# Mutational analysis of a minibinder against a Nocardioides FliL family protein

The target is a flagellar basal body-associated FliL family protein from Nocardioides, or possibly one domain of it. Its binding site consists mainly of strands, with an adjoining helix.

Target sequence: MLVLDPVQINLEGGHYLRIGIALQMTNNVAHAPDGSKALDATIDLFSGLDMADLGKAKERHHLKEELLEHLEHEYHGDVMGVYFTEFVTQ

Starting 90-residue binder: STLSVEEAFDLFAELLKRQAKDQGKIGVTAYSFALNFVSEEEILKIAGKSIKKGKAKGKTINEAFSFMSKEEIQDFVDEIAELIKEALSQ

Predicted structure:
């Protein structure tokens, strides 16, 4: 498991999201990769979203699966799961 | 992707250990990690009066946890662990 530092992201309407993620790595990974690609993908995906939508479990699950799909690509199949470690809107 | 109960609790324990010096962050971490598995509504049923009182005063989730005692935070963490276990056992 690679645990990344949380980031604060701007949402629609002047709201904010503080989000932290953990990456589940495959058994073939000897060393934790650099997390900057994962943070960039997280910022791109969540920026400008509607805070009310992020309160819905279905929307969070959809966004997490979309993020995982991007990270599977960016990390050449070495990432197999993504989990929120911090997820707070304001 | 879905974690086993054992995998989820290993990650949960690791995340809580990272926050061991900050009771408010322990609460936020438990709340945020639970969102991977259950709705906010289910979490708020067990978070009790402190979080609901804080939200009524316009406080963020982070701020609400800062008013909870160490014993209240530990009780919340224990309830979160049970909630996650139930969600993953379905």
């Amino acid at each position: 498991m690679l645990v990344l530092d949380p980031v604060q992201i701007n949402l629609e309407g002047g709201h904010y999201l503080r989000i932290g993620i953990a990456l589940q790595m495959t058994n073939n990974v000897a060393h934790a990769p650099d997390g900057s690609k994962a943070l960039d993908a997280t910022i791109d995906l969540f920026s400008g979203l509607d805070m009310a939508d992020l309160g819905k479990a279905k929307e969070r699950h959809h966004l997490k699966e979309e993020l995982l799909e991007h990270l599977e690509h960016e990390y050449h199949g070495d990432v197999m799961g993504v989990y929120f470690t911090e997820f707070v809107t304001q | 992707s879905t974690l086993s109960v054992e995998e989820a609790f290993d990650l949960f324990a690791e995340l809580l250990k990272r926050q061991a010096k900050d009771q408010g962050k322990i609460g936020v971490t438990a709340y945020s990690f639970a969102l991977n598995f259950v709705s906010e509504e289910e979490i708020l049923k067990i978070a009790g009066k402190s979080i609901k009182k804080g939200k009524a005063k316009g406080k963020t989730i982070n701020e609400a946890f800062s008013f909870m005692s160490k014993e209240e935070i530990q009780d919340f963490v224990d309830e979160i662990a049970e909630l996650i276990k139930e969600a993953l056992s379905q």

All structures, and all gains, losses and neutral effects, are computed rather than measured. Each variant mutates the parent, the best binder so far, which is retained unless stated otherwise.

## 1. Phenylalanine 33 to leucine

Binder Phe33, in helix 2, grazes target Phe84. The variant is predicted to bind far worse than the parent. Leucine keeps that marginal contact, and binder Arg18 gains a salt bridge to target Asp5, so the contacts do not explain the loss.

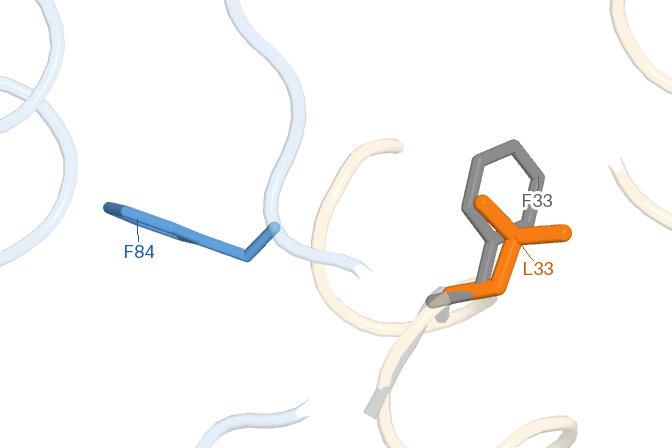
Phenylalanine 33 (gray) to leucine (orange), with target Phe84 (blue). These views use one predicted model apiece and draw its polar contacts as dashes; the description keeps to bonds found in a majority of the models.

## 2. Glutamate 7 to asparagine

Binder Glu7, in helix 1, lightly contacts target Gln24. The modelled complex appears less stable than the parent's. Asparagine makes no persistent contact, perhaps because it is shorter.

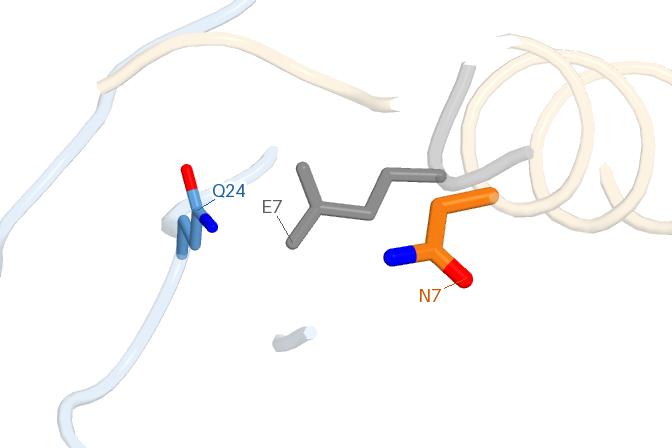
Glutamate 7 to asparagine, with target Gln24.

## 3. Leucine 15 to asparagine

Binder Leu15, in helix 1, rests against target Val3 and Thr85. Predicted affinity falls sharply. No reliable binding geometry emerges, suggesting that a polar amide suits this largely nonpolar patch poorly.

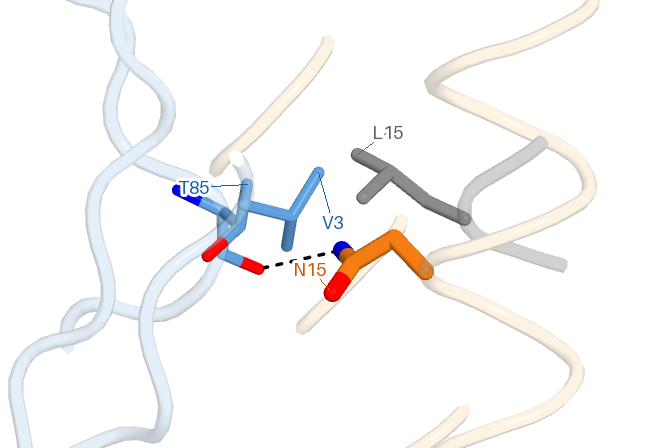
Leucine 15 to asparagine, with target Val3 and Thr85.

## 4. Leucine 15 to tryptophan, serine 39 to glycine, isoleucine 61 to arginine

Binder Leu15 meets target Val3 and Thr85, loop residue Ser39 brushes target Arg60, and Ile61 in binder helix 4 has no steady partner. The predicted interaction is greatly weakened. Placement becomes uncertain; tryptophan may crowd the interface, but its effect is not isolated.

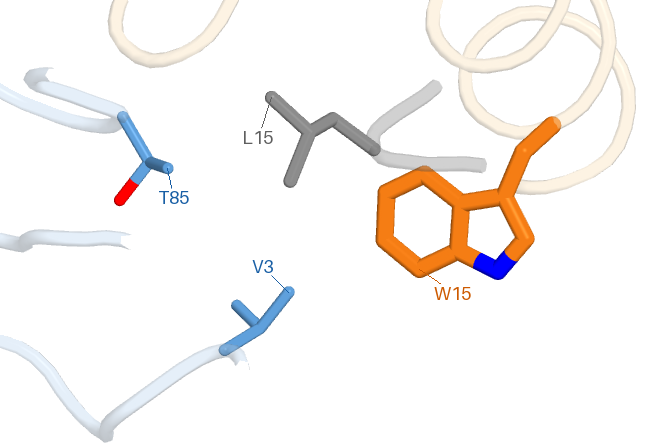
Leucine 15 to tryptophan, overlaid on the parent's pose, with target Val3 and Thr85.

## 5. Glutamate 7 to histidine, phenylalanine 33 to tyrosine, glutamate 40 to glutamine

The original residues lightly touch target Gln24, Phe84 and Arg60, respectively, the last from binder helix 3. The variant substantially underperforms the parent in predicted binding. No dependable pose is available to explain why.

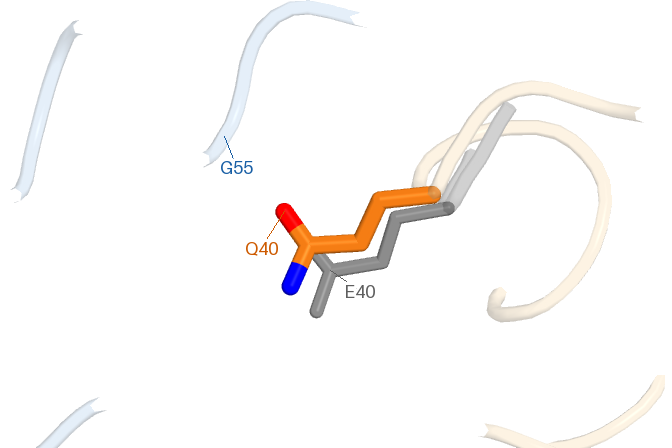
Glutamate 40 to glutamine, with target Gly55.

## 6. Leucine 11 to phenylalanine

Binder Leu11, in helix 1, lies against target Met1 and Ala22. The modelled complex appears more stable, and this variant becomes the parent. Phenylalanine keeps both contacts and adds target Val3 and Thr85, probably filling the hydrophobic patch more completely. Binder Leu3 and Ser32 also gain packing against target Met1 and Phe87, respectively.

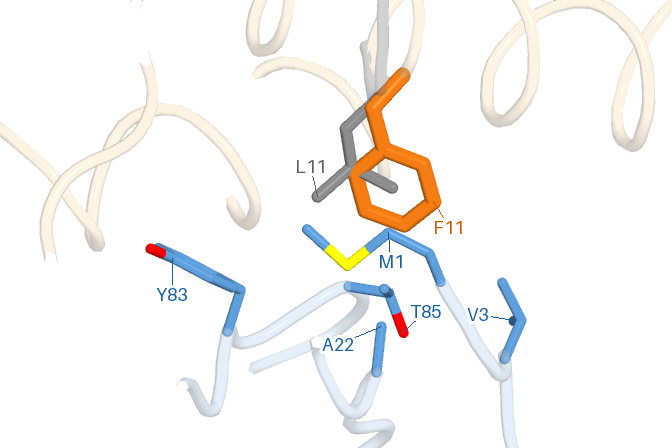
Leucine 11 to phenylalanine, with target Met1, Val3, Ala22, Tyr83 and Thr85.

## 7. Glutamate 40 to valine

Binder Glu40 skims target Arg60. Predicted affinity is essentially retained. Valine only grazes target Gly55 and Arg60, consistent with a peripheral position.

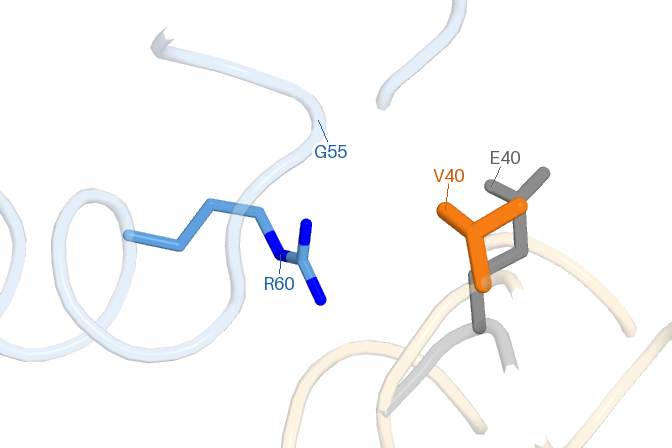
Glutamate 40 to valine, with target Gly55 and Arg60.

## 8. Phenylalanine 11 to valine

Binder Phe11 covers target Met1, Val3, Ala22 and Thr85. The computed interaction is much weaker. Valine reaches only Met1 and seems too small for the patch. Binder Leu3 gains target Gln24, but binder Leu15, Val28 and Ser32 lose packing against target Val3, Glu86 and Phe87, respectively.

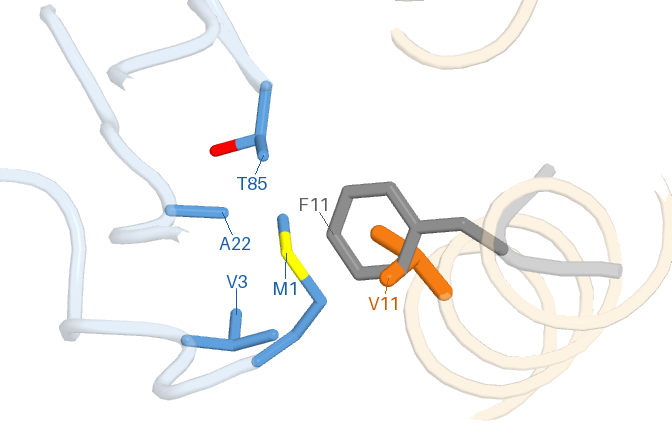
Phenylalanine 11 to valine, with target Met1, Val3, Ala22 and Thr85.

## 9. Valine 38 to alanine

Binder Val38, in a loop, just reaches target Arg60. The variant outperforms the parent in predicted binding and replaces it. Alanine's contact remains marginal, while the backbone of binder Thr2 gains a hydrogen bond to target Tyr83. The smaller side chain may let the binder settle differently.

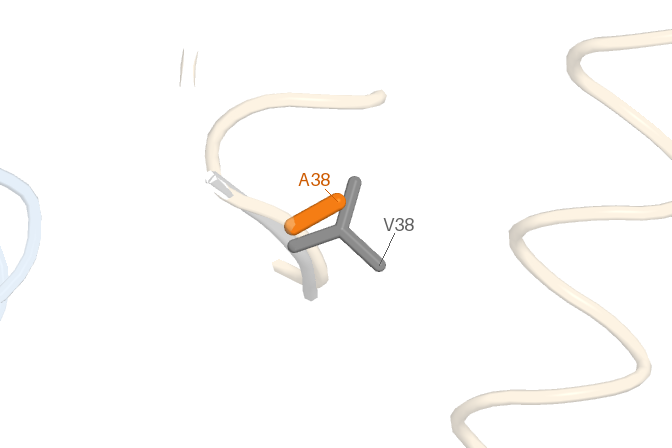
Valine 38 to alanine, with no target residue near enough to draw.

## 10. Threonine 2 to asparagine

Binder Thr2, in the N-terminal loop, contacts target Met80 and hydrogen-bonds to target Gln24 and, through its backbone, Tyr83. The modelled complex appears about as stable as the parent's. Asparagine loses only the Gln24 bond, which therefore seems dispensable.

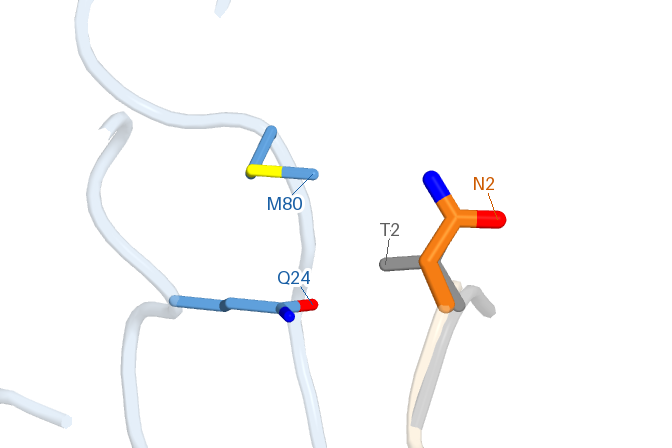
Threonine 2 to asparagine, with target Gln24 and Met80.

## 11. Serine 32 to arginine

Binder Ser32, in helix 2, sits against target Glu86 and Phe87 and hydrogen-bonds to the latter's backbone. Predicted affinity drops steeply. The binder finds no convincing pose, plausibly because arginine cannot fit so close to the strand.

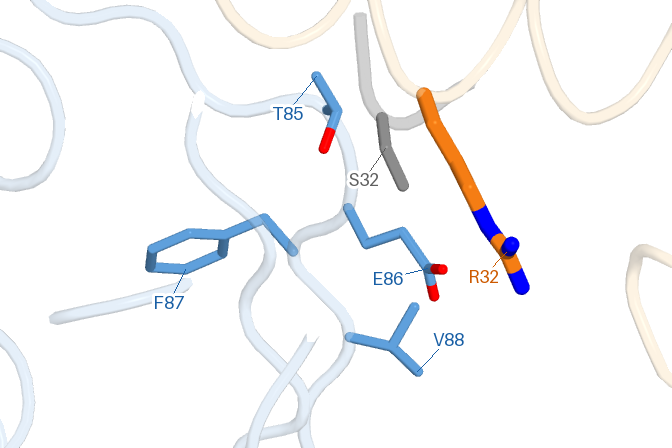
Serine 32 to arginine, with target Thr85, Glu86, Phe87 and Val88.

## 12. Arginine 18 to valine, asparagine 36 to tyrosine, glutamate 40 to serine

Binder Arg18 (helix 1) contacts target Val3, and binder Glu40 grazes target Arg60. Binder Asn36 (helix 2) meets target Tyr83 and Phe84, hydrogen-bonding to target Lys64 and the Phe84 backbone. The predicted interaction is severely weakened. The pose is unresolved; losing the asparagine's bonds is a plausible but untested cause.

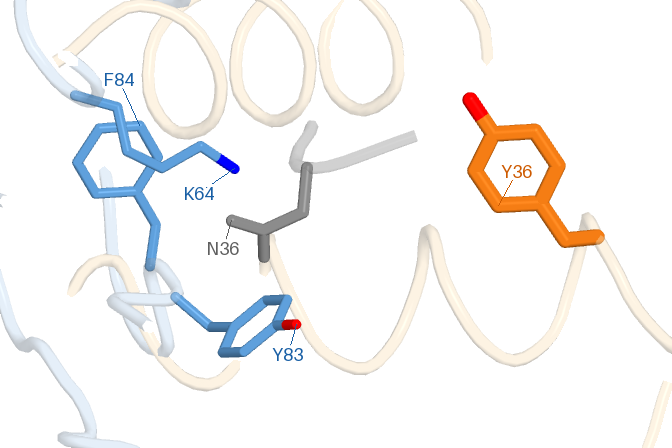
Asparagine 36 to tyrosine, overlaid on the parent's pose, with target Lys64, Tyr83 and Phe84.

## 13. Phenylalanine 33 to asparagine

Binder Phe33 now brushes target Tyr83 and Phe84. The variant falls far short of the parent in predicted binding. Asparagine contacts target Tyr83 and hydrogen-bonds to target Lys64 and the Phe84 backbone, but in a different pose. Together with variant 1, this suggests that phenylalanine supports the binder's fold or orientation.

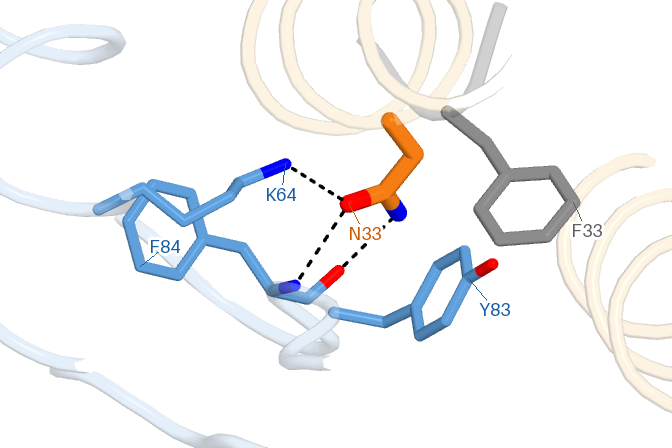
Phenylalanine 33 to asparagine, with the parent overlaid on the new pose beside target Lys64, Tyr83 and Phe84.

## 14. Phenylalanine 11 to arginine

Binder Phe11 spans target Met1, Val3, Ala22 and Thr85. The modelled complex appears far less stable. Its geometry is unreliable, and the patch probably requires nonpolar character as well as size.

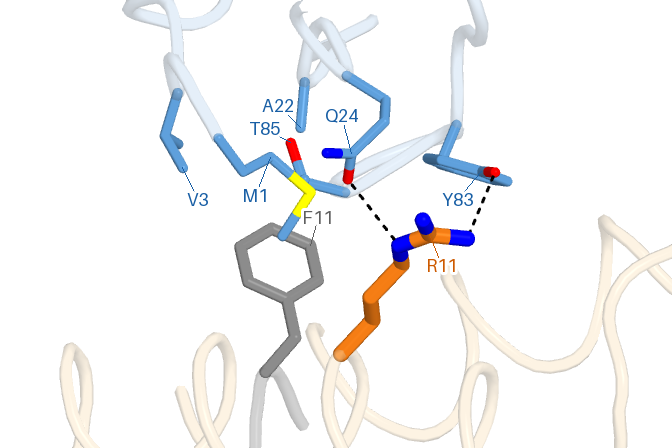
Phenylalanine 11 to arginine, with target residues including Met1, Val3, Ala22 and Thr85.

## 15. Leucine 3 to valine, leucine 15 to phenylalanine, glutamate 40 to proline

Binder loop residue Leu3 contacts target Met1 and Tyr83, binder Leu15 meets target Val3 and Thr85, and binder Glu40 skims target Gly55 and Arg60. Predicted affinity is greatly diminished. No clear pose emerges; altered packing or a helix disturbed by proline could be responsible.

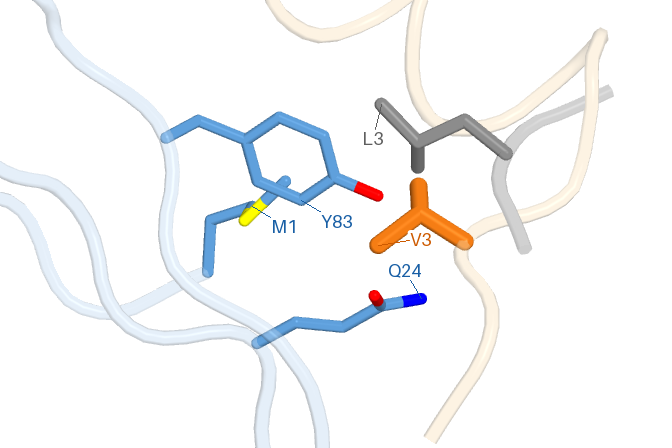
Leucine 3 to valine, overlaid on the parent's pose, with target Met1, Gln24 and Tyr83.

## 16. Threonine 2 to asparagine, alanine 56 to leucine, asparagine 62 to aspartate

Binder Thr2 engages target Gln24, Met80 and Tyr83. Binder Ala56 (loop) has no steady partner, and Asn62 (helix 4) grazes target Val88 and Gln90. The predicted interaction is strengthened, and all three mutations carry forward.

Binder Asn2 trades the Gln24 hydrogen bond for one to the target Met80 backbone, while binder Leu56 makes no lasting contact. Binder Asp62 forms a salt bridge with target Arg18, and binder Ile61 gains target Val88, although binder Val28 loses its packing against target Glu86. Since variant 10 is neutral, the salt bridge is a plausible contributor, though no variant isolates it.

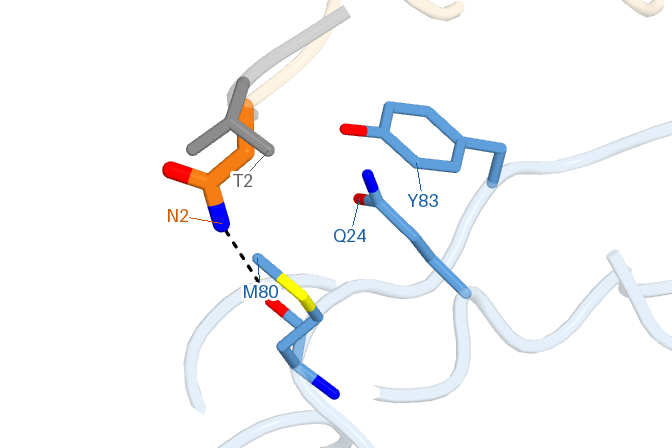
Threonine 2 to asparagine, with target Gln24, Met80 and Tyr83.

## 17. Serine 4 to threonine, isoleucine 26 to valine, glutamate 40 to glutamine

Binder Ser4 (loop) and Ile26 (helix 2) lack persistent target contacts, while Glu40 brushes target Arg60. The variant is predicted to bind much worse than the parent. It cannot be placed reliably, which these sparse contacts do not explain.

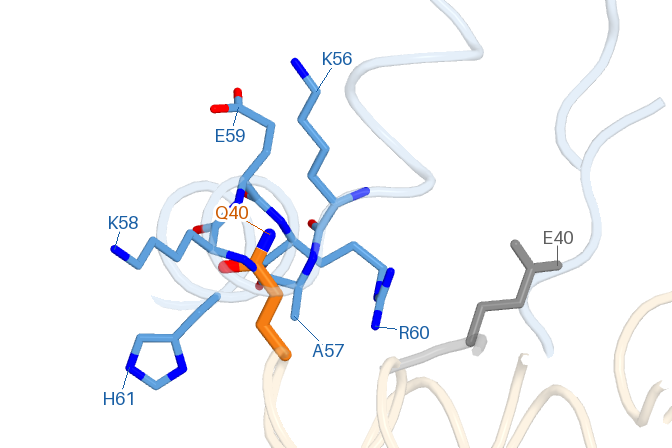
Glutamate 40 to glutamine, overlaid on the parent's pose, with target Lys56 through His61.

## 18. Glutamate 40 to glutamine

Binder Glu40, lightly touching target Arg60, here changes alone. The modelled complex appears about as stable as the parent's. Gln40 contacts target Gly55, with a hydrogen bond between their backbones. The binder Leu35 backbone gains a hydrogen bond to target Arg60, while binder Leu15 loses target Val3. The loss in variant 17 therefore probably involves its other mutations.

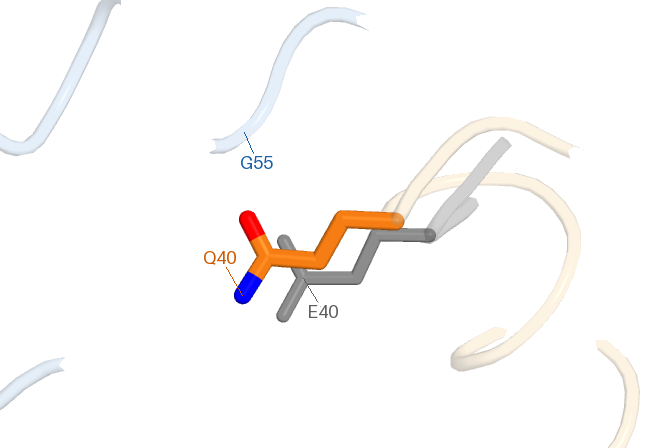
Glutamate 40 to glutamine, with target Gly55.

## Final design and target preferences

Variant 16 is the best design, with far better predicted binding than the start. It carries threonine 2 to asparagine, leucine 11 to phenylalanine, valine 38 to alanine, alanine 56 to leucine and asparagine 62 to aspartate.

Final sequence: SNLSVEEAFDFFAELLKRQAKDQGKIGVTAYSFALNFASEEEILKIAGKSIKKGKLKGKTIDEAFSFMSKEEIQDFVDEIAELIKEALSQ

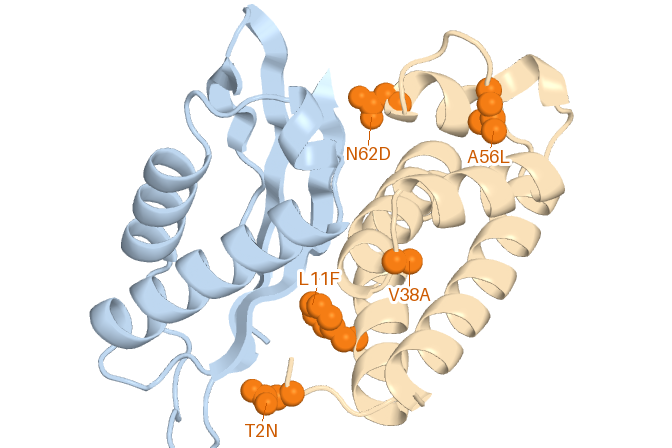
The final complex, with the target pale blue, the binder pale orange and mutated side chains as orange spheres.

The predictions favor nonpolar coverage of target Met1, Val3, Ala22 and Thr85, with phenylalanine at binder position 11 and leucines at 3 and 15. They also favor compact polar residues, binder Ser32 and Asn36, that hydrogen-bond to the target's strand backbone, along with phenylalanine at 33 and alanine at 38. An acidic residue at 62, facing target Arg18, may help. Binder position 2 accepts threonine or asparagine, and position 40 tolerates valine or glutamine. The predictions argue against small or charged residues at 11, a polar residue at 15, bulk at 32 and possibly 36, and replacing binder Phe33 merely because it makes little contact.